# Mutations in a minibinder against the XylA ferredoxin domain

The target was the 2Fe-2S ferredoxin-type domain of XylA, the xylene/toluene monooxygenase electron transfer component of Pseudomonas putida.

Target sequence: PESTVSVRGQGFQFKVPRGQTILESALHQGIAFPHDCKVGSCGTCKYKLISGRVNELTSSAMGLSGDLYQSGYRLGCQCIPKEDLEIELDTVL

Starting binder sequence: SIIDYIWEERMRILRRNKGKTYDFYIKRFDELYDKYKDRLSDREFGQLIIMAETAENQVKIYVEDDN

Structure prediction before any mutation:
């Protein structure tokens, strides 16, 4: 089973196999998802979760402010979809 | 980089080993980390610590969802 991640406003979507993070799946498919450190320390893979549920692998305090987290932001390198997701990105894919 | 290699190898271990226990994956990851940890800068070591926490929790999902 796999989840579909749809990027709001860009007409773009991609599949994330079970157990993979959003970032790792995107990179394996050649999708230019924003990233730098890939390990959750820099915040560059920040996205806004519009709908759907995710498993969060670490505390997001390291690379994401509490205000952004409460506003719905998450880190793509630290999230595994539990179902189909709709997200927003500041970067056009 | 060494961190990129560890990141990719960790994911390869997850993808290529089905039906294993939590301890199997963690032991494999610890062996991988031990091999390279003394060759890392302080910054890279900090990244490894975060990666290890991430990997531990990811393995829990893999094992749990195997049913």
């Amino acid at each position: 089973p796999e989840s579909t991640v749809s990027v709001r406003g860009q007409g773009f979507q991609f599949k994330v196999p079970r157990g993979q993070t959003i970032l790792e799946s995107a990179l394996h498919q050649g999708i230019a998802f924003p990233h730098d450190c890939k390990v959750g320390s820099c915040g560059t893979c920040k996205y806004k979760l519009i709908s759907g549920r995710v498993n969060e692998l670490t505390s997001s305090a390291m690379g994401l402010s509490g205000d952004l987290y409460q506003s719905g932001y998450r880190l793509g390198c630290q999230c595994i979809p539990k179902e189909d997701l709709e997200i927003e990105l500041d970067t056009v894919l | 980089s060494i961190i990129d290699y560890i990141w990719e190898e960790r994911m390869r271990i997850l993808r290529r080993n089905k039906g294993k226990t939590y301890d199997f994956y963690i032991k494999r990851f610890d062996e991988l980390y031990d091999k390279y940890k003394d060759r890392l800068s302080d910054r890279e070591f900090g990244q490894l610590i975060i990666m290890a926490e991430t990997a531990e929790n990811q393995v829990k999902i893999y094992v749990e969802d195997d049913n």

Nothing was measured in the laboratory; all structures and changes in binding are computed predictions.

1. The first variant carried R15→H/T54→A. Binder R15 had rested against target H28, while T54 touched target L57 and hydrogen-bonded to Q78. Predicted affinity was about the same, and the starting design remained the incumbent. H15 hydrogen-bonded to target Q20, E24 and H28, whereas A54 kept only L57. The extra bonds brought no evident net gain.

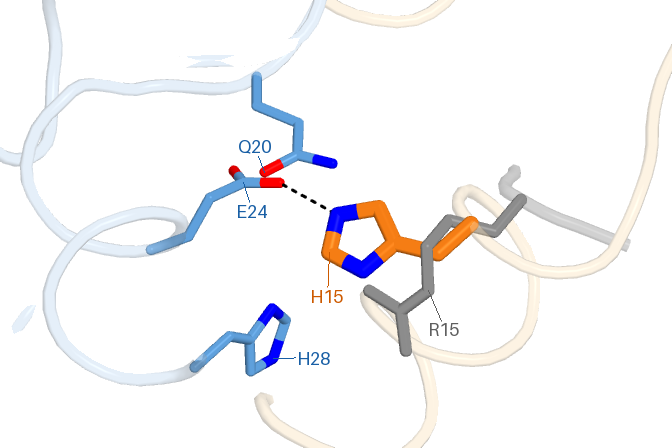
R15→H beside target Q20, E24 and H28, with the old side chain gray, the new one orange and target residues blue. Throughout, dashed lines are the polar contacts of just the one model drawn; the text counts only contacts that most of the models share.

2. E53→T/N57→Q altered a glutamate lying against target T58 and an asparagine bonded to the backbone of target L57. Computed binding held roughly steady, and neither mutation was kept. Both interactions faded, perhaps offset by gains that included a backbone hydrogen bond from binder I61 to target R18.

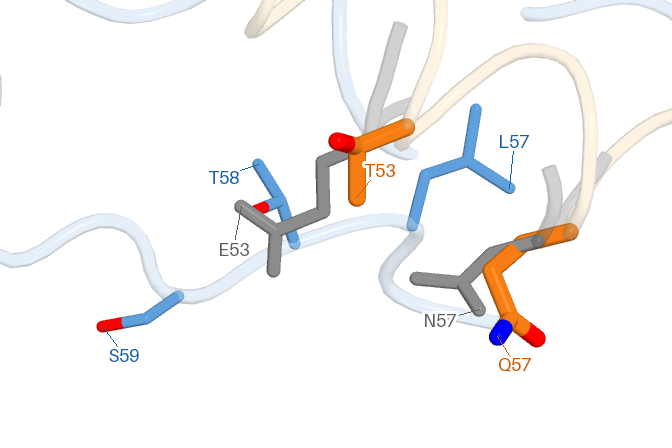
E53→T/N57→Q with target L57, T58 and S59.

3. T54→A/K60→E replaced the threonine touching target L57 and Q78, along with a lysine that had no stable partner on the target. The variant was predicted to bind slightly more tightly and became the incumbent. A54 retained L57 but lost Q78, and E60 made no lasting contact, so the contacts leave the gain unexplained.

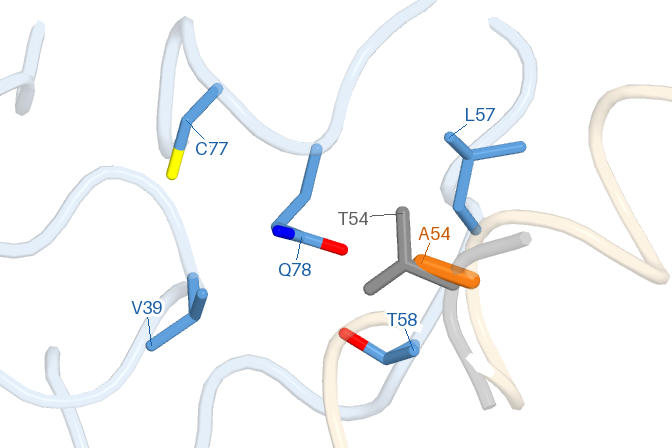
T54→A with target V39, L57, T58 and Q78.

4. I26→M/A54→T changed a residue outside the interface and restored threonine where alanine had touched target L57. Computed binding went down, so the incumbent stood. M26 stayed off the target, and T54 regained its hydrogen bond to target Q78. That bond may not repay the cost of stripping water from the hydroxyl, although an effect of M26 cannot be excluded.

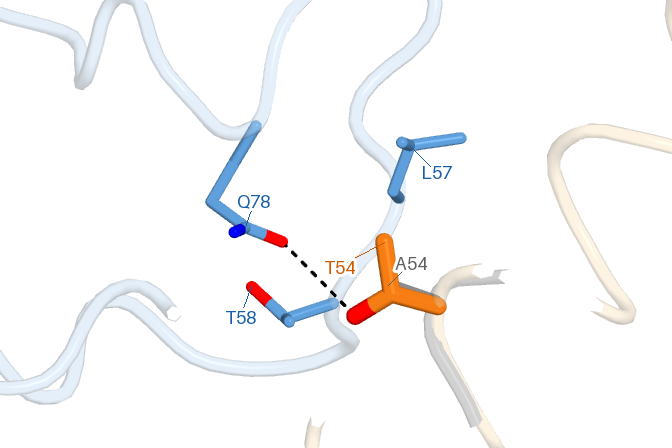
A54→T with target L57, T58 and Q78.

5. In A52→M/Y62→I, the alanine had lacked a steady target contact, and the tyrosine had formed a backbone hydrogen bond with target R18. Predicted affinity was higher, and both mutations were carried forward. I62 now lay against target G19, while M52 did not engage the target. A better fit against the glycine or firmer packing within the binder could have been responsible.

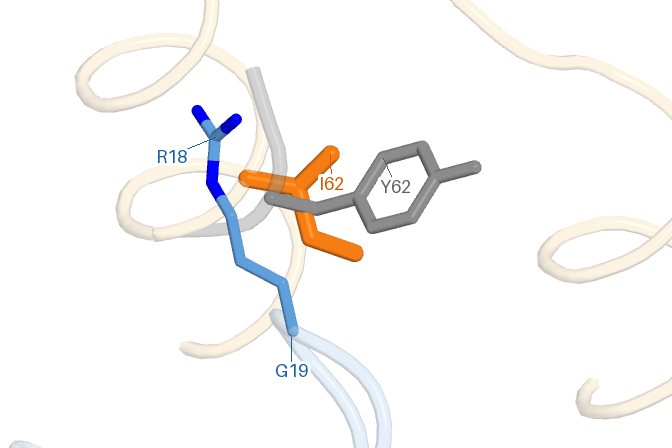
Y62→I with target R18 and G19.

6. R15→A/I50→Y removed an arginine contacting target Q20 and H28 and enlarged an isoleucine nestled against target V39 and M62. Computed binding fell sharply, and the variant was discarded. It could not be placed reliably on the target. Tyrosine may have been too bulky for that hydrophobic patch, but losing the arginine could also have mattered.

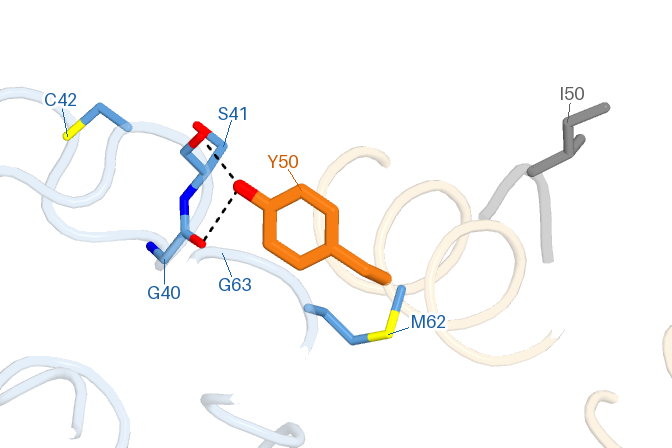
I50→Y with target G40, S41, C42 and M62.

7. R15→H/D66→N changed the same arginine and an aspartate that formed a salt bridge with target R18. The incumbent stayed, as predicted affinity hardly moved. H15 touched target Q20 and hydrogen-bonded to E24, while the salt bridge disappeared and binder I62 left target G19. The bridge, near the end of the helix, may have contributed little.

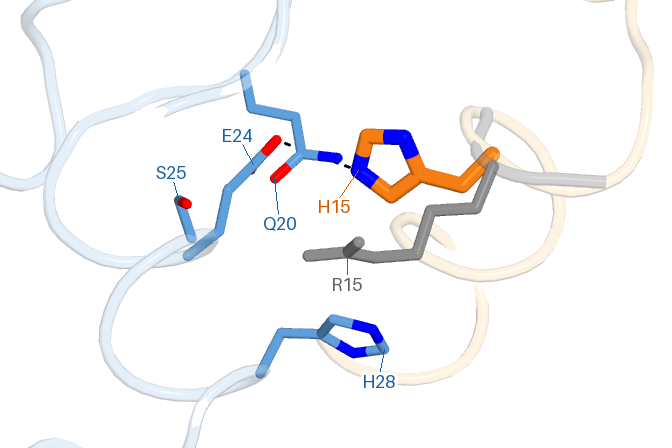
R15→H with target Q20, E24, S25 and H28.

8. E53→N/D65→Q neutralized two acidic residues that rested against target T58 and R18, respectively. Computed binding was essentially unchanged, and the pair was not adopted. Both new amides only grazed the target, which suggests that neither original contact was critical.

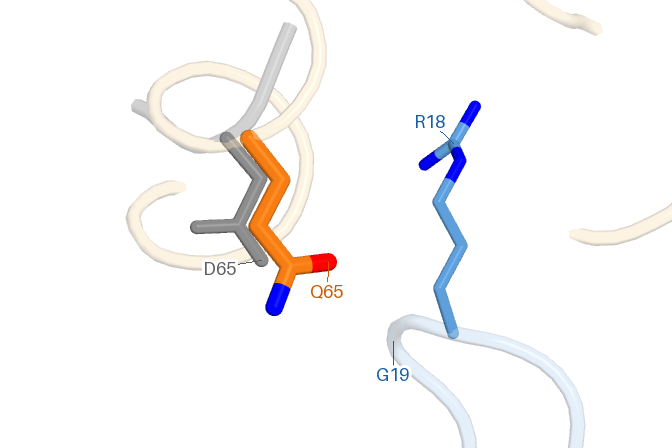
D65→Q with target R18 and G19.

9. R15→N/A54→T shortened the side chain reaching target Q20 and H28 and enlarged the one beside target L57. This variant was predicted to bind more weakly and was dropped. N15 merely brushed target Q20 and E24; T54 touched target L57 and T58, while binder E53 and I62 lost their contacts. Either mutation could have been responsible.

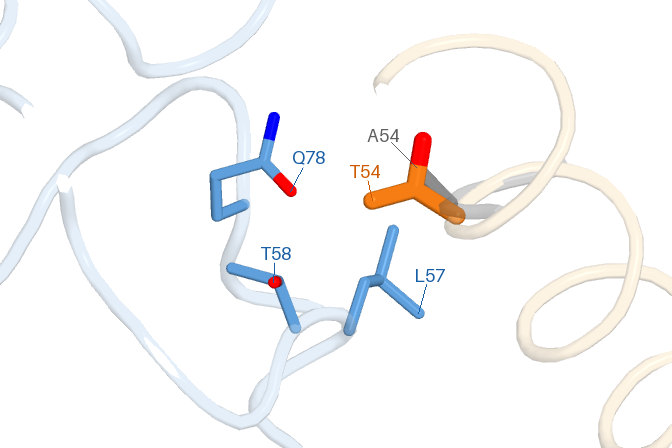
A54→T with target L57, T58 and Q78.

10. R15→K/Q58→S paired another replacement of that arginine with a change to a glutamine that hydrogen-bonded to target E24 and the G19 backbone and lay against L57 and I80. Predicted affinity was far lower, leaving the incumbent in place. K15 still reached target H28, but S58 lost both bonds and scarcely met L57 or I80. The salt bridge from binder D4 to target K38 also vanished. Serine was probably too short to span the site.

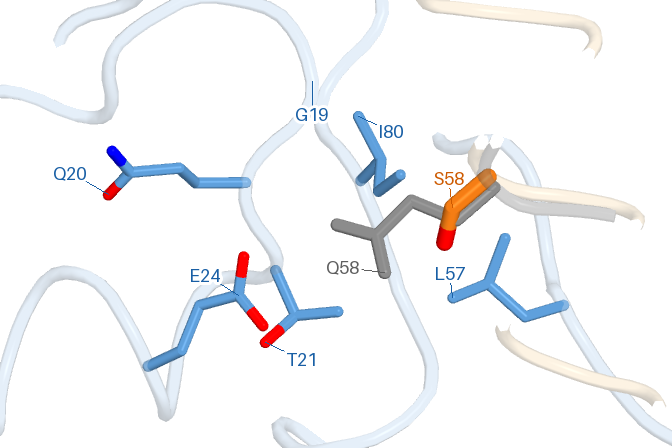
Q58→S with target G19, E24, L57 and I80.

11. W7→Y/R15→N replaced a tryptophan that pressed against target E24 and K38 and bonded to the K38 backbone, plus the arginine beside target Q20 and H28. Computed binding went down, and neither was retained. Y7 touched K38 without the bond, and N15 bonded to E24. Binder D4 and R10 lost their salt bridges, although E8 gained one with target K38. Tyrosine plausibly could not match the indole's breadth or donor geometry, but its effect was not isolated.

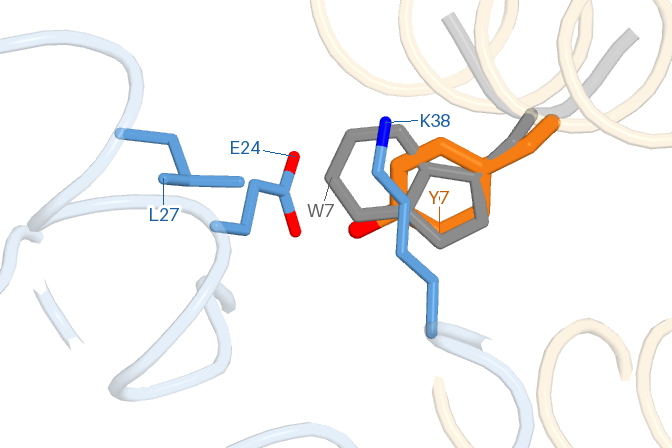
W7→Y with target E24, L27 and K38.

12. R15→Y/Q58→L exchanged the arginine contacting target Q20 and H28 and the glutamine bonded to target G19 and E24. The variant was predicted to bind much more weakly and was set aside. Y15 preserved the arginine's partners, and L58 touched target G19, L57 and I80 without hydrogen bonds. Hydrophobic contact alone therefore seemed insufficient at position 58.

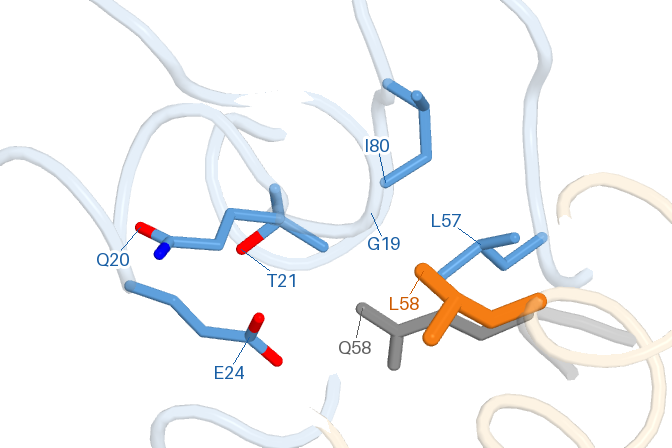
Q58→L with target G19, E24, L57 and I80.

13. R15→N/Y36→F combined asparagine at the site facing target Q20 and H28 with removal of a hydroxyl outside the interface. Predicted affinity was lower, and the incumbent held. N15 only skimmed those residues, F36 made no steady contact, and binder I50 lost target V39. Every variant containing N15 had now fared worse, suggesting inadequate reach, though each carried a second mutation.

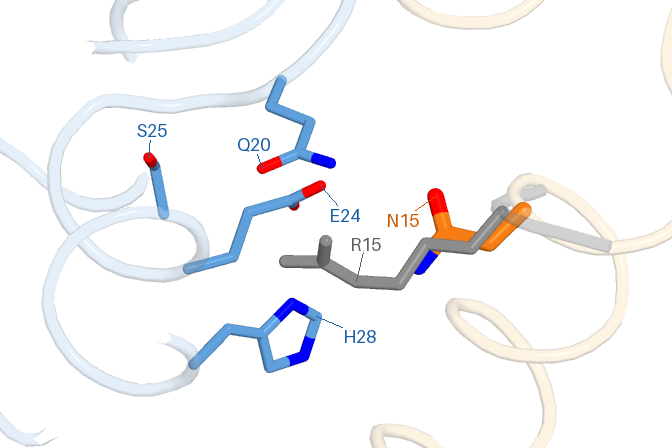
R15→N with target Q20, E24, S25 and H28.

14. D4→E/E8→P lengthened the aspartate paired with target K38 and replaced a glutamate that lightly touched the same lysine. Computed binding dropped steeply, and the variant was rejected. No dependable bound arrangement emerged. Proline lacks a backbone NH and may have disrupted the first helix, although E4 could share the blame.

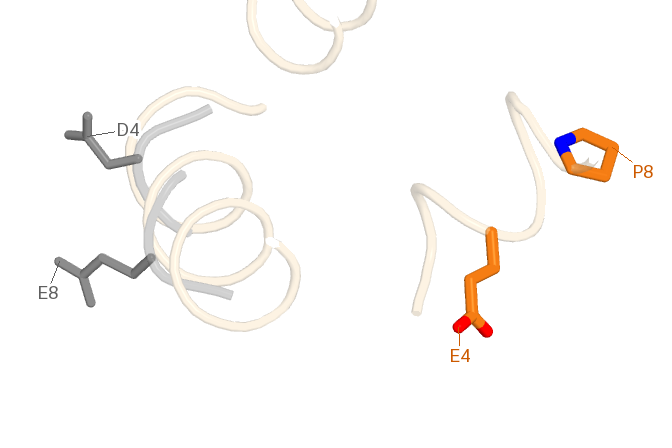
Close-up of the binder mutations D4→E/E8→P.

15. D4→E/Q58→H again lengthened the partner of target K38, and put a ring in place of the amide bonded to target G19 and E24. Predicted affinity was much lower, so neither mutation was kept. The binder's placement was too uncertain for its contacts to be interpreted. Histidine may not reproduce glutamine's bonding geometry, but E4 was again a possible cause.

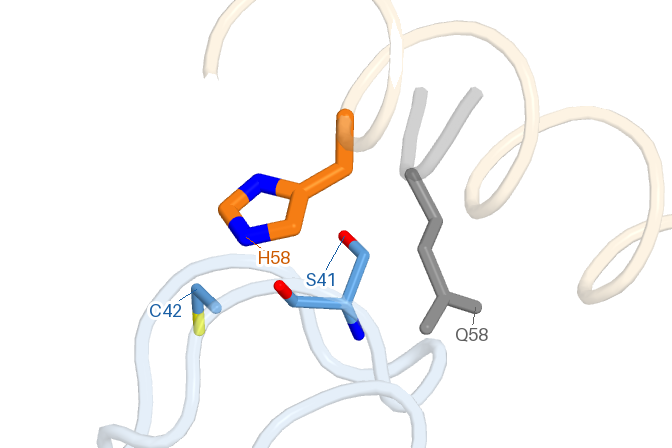
Q58→H with target S41 and C42.

16. E8→Y/E56→K replaced two glutamates, the first grazing target K38 and the second lacking a steady contact. Computed binding went up slightly, making this variant the incumbent. Y8 only brushed target L27, and K56 found no partner. These contacts do not explain the gain, which might reflect the binder's reduced negative charge.

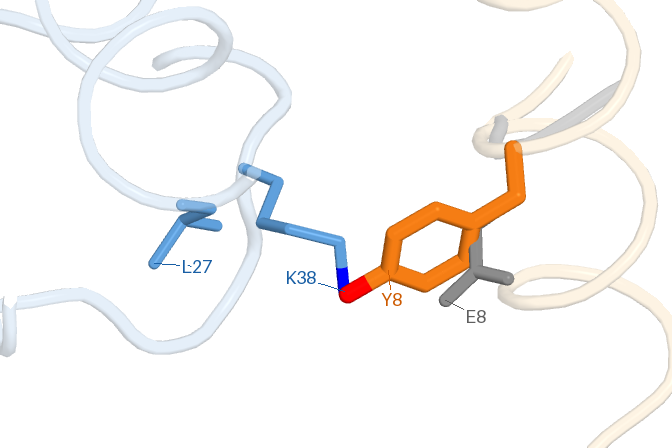
E8→Y with target L27 and K38.

17. E53→F/A54→H introduced rings where the binder had touched target T58 and L57, respectively. The variant was predicted to bind more weakly and was not retained. F53 kept T58, while H54 contacted target V39 and L57 and hydrogen-bonded to T58 and Q78. However, binder W7 lost its bond to target K38, Q47 left target V39, and I50 left target M62. The added bulk may have shifted the binder at the expense of existing interactions.

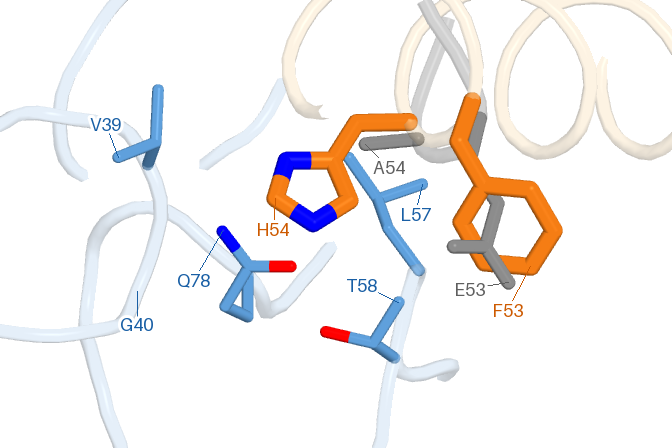
E53→F/A54→H with target V39, L57, T58 and Q78.

18. S1→D/R15→H changed the terminal serine, which had no stable target contact, and the arginine resting on target H28. Predicted affinity stayed about level, and the incumbent remained. D1 was unengaged, and H15 touched target Q20 and bonded to E24, apparently an even trade for the arginine's contact.

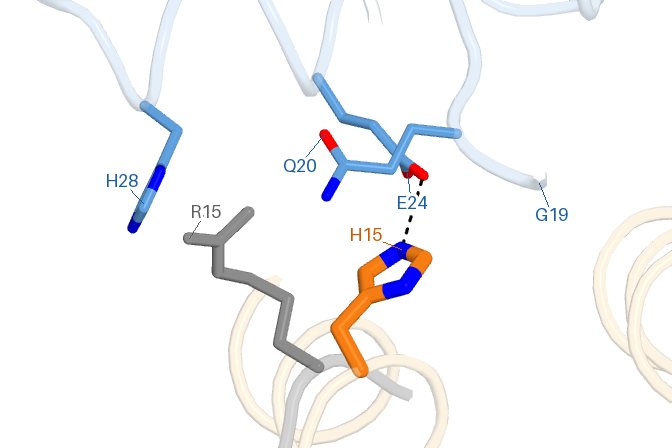
R15→H with target G19, Q20, E24 and H28.

The best design was variant 16, which carried E8→Y/A52→M/T54→A/E56→K/K60→E/Y62→I. It was predicted to bind far more tightly than the start, with moderate confidence in the modelled interface.

Final binder sequence: SIIDYIWYERMRILRRNKGKTYDFYIKRFDELYDKYKDRLSDREFGQLIIMMEAAKNQVEIIVEDDN

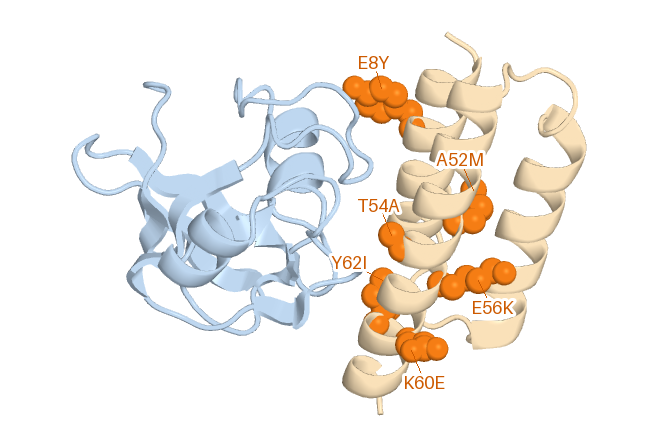
The final complex, with the target pale blue, the binder pale orange and side chains that differ from the start as orange spheres.

On the binder's third helix, the predictions favored glutamine at position 58, where it could bond to target E24 and the G19 backbone while lying against L57 and I80. They also favored a small residue at 54 beside target L57, and aliphatic side chains at 50 and 51 against target V39 and at 62 against target G19. On the first helix, they favored tryptophan at 7 across target E24, L27 and K38, accompanied by salt bridges from D4 to target K38 and from R10 to target E24. Arginine and histidine served about equally at 15, and binder positions 53, 57, 65 and 66 tolerated the polar replacements tried.

The predictions disfavored variants with serine, leucine or histidine at 58, rings at 50 or 54, short side chains at 15, tyrosine at 7, glutamate at 4 or proline at 8. Because mutations came in pairs, these preferences remain inferences. Overall, computed binding appeared to depend more on preserving a few well-placed interactions than on adding contacts.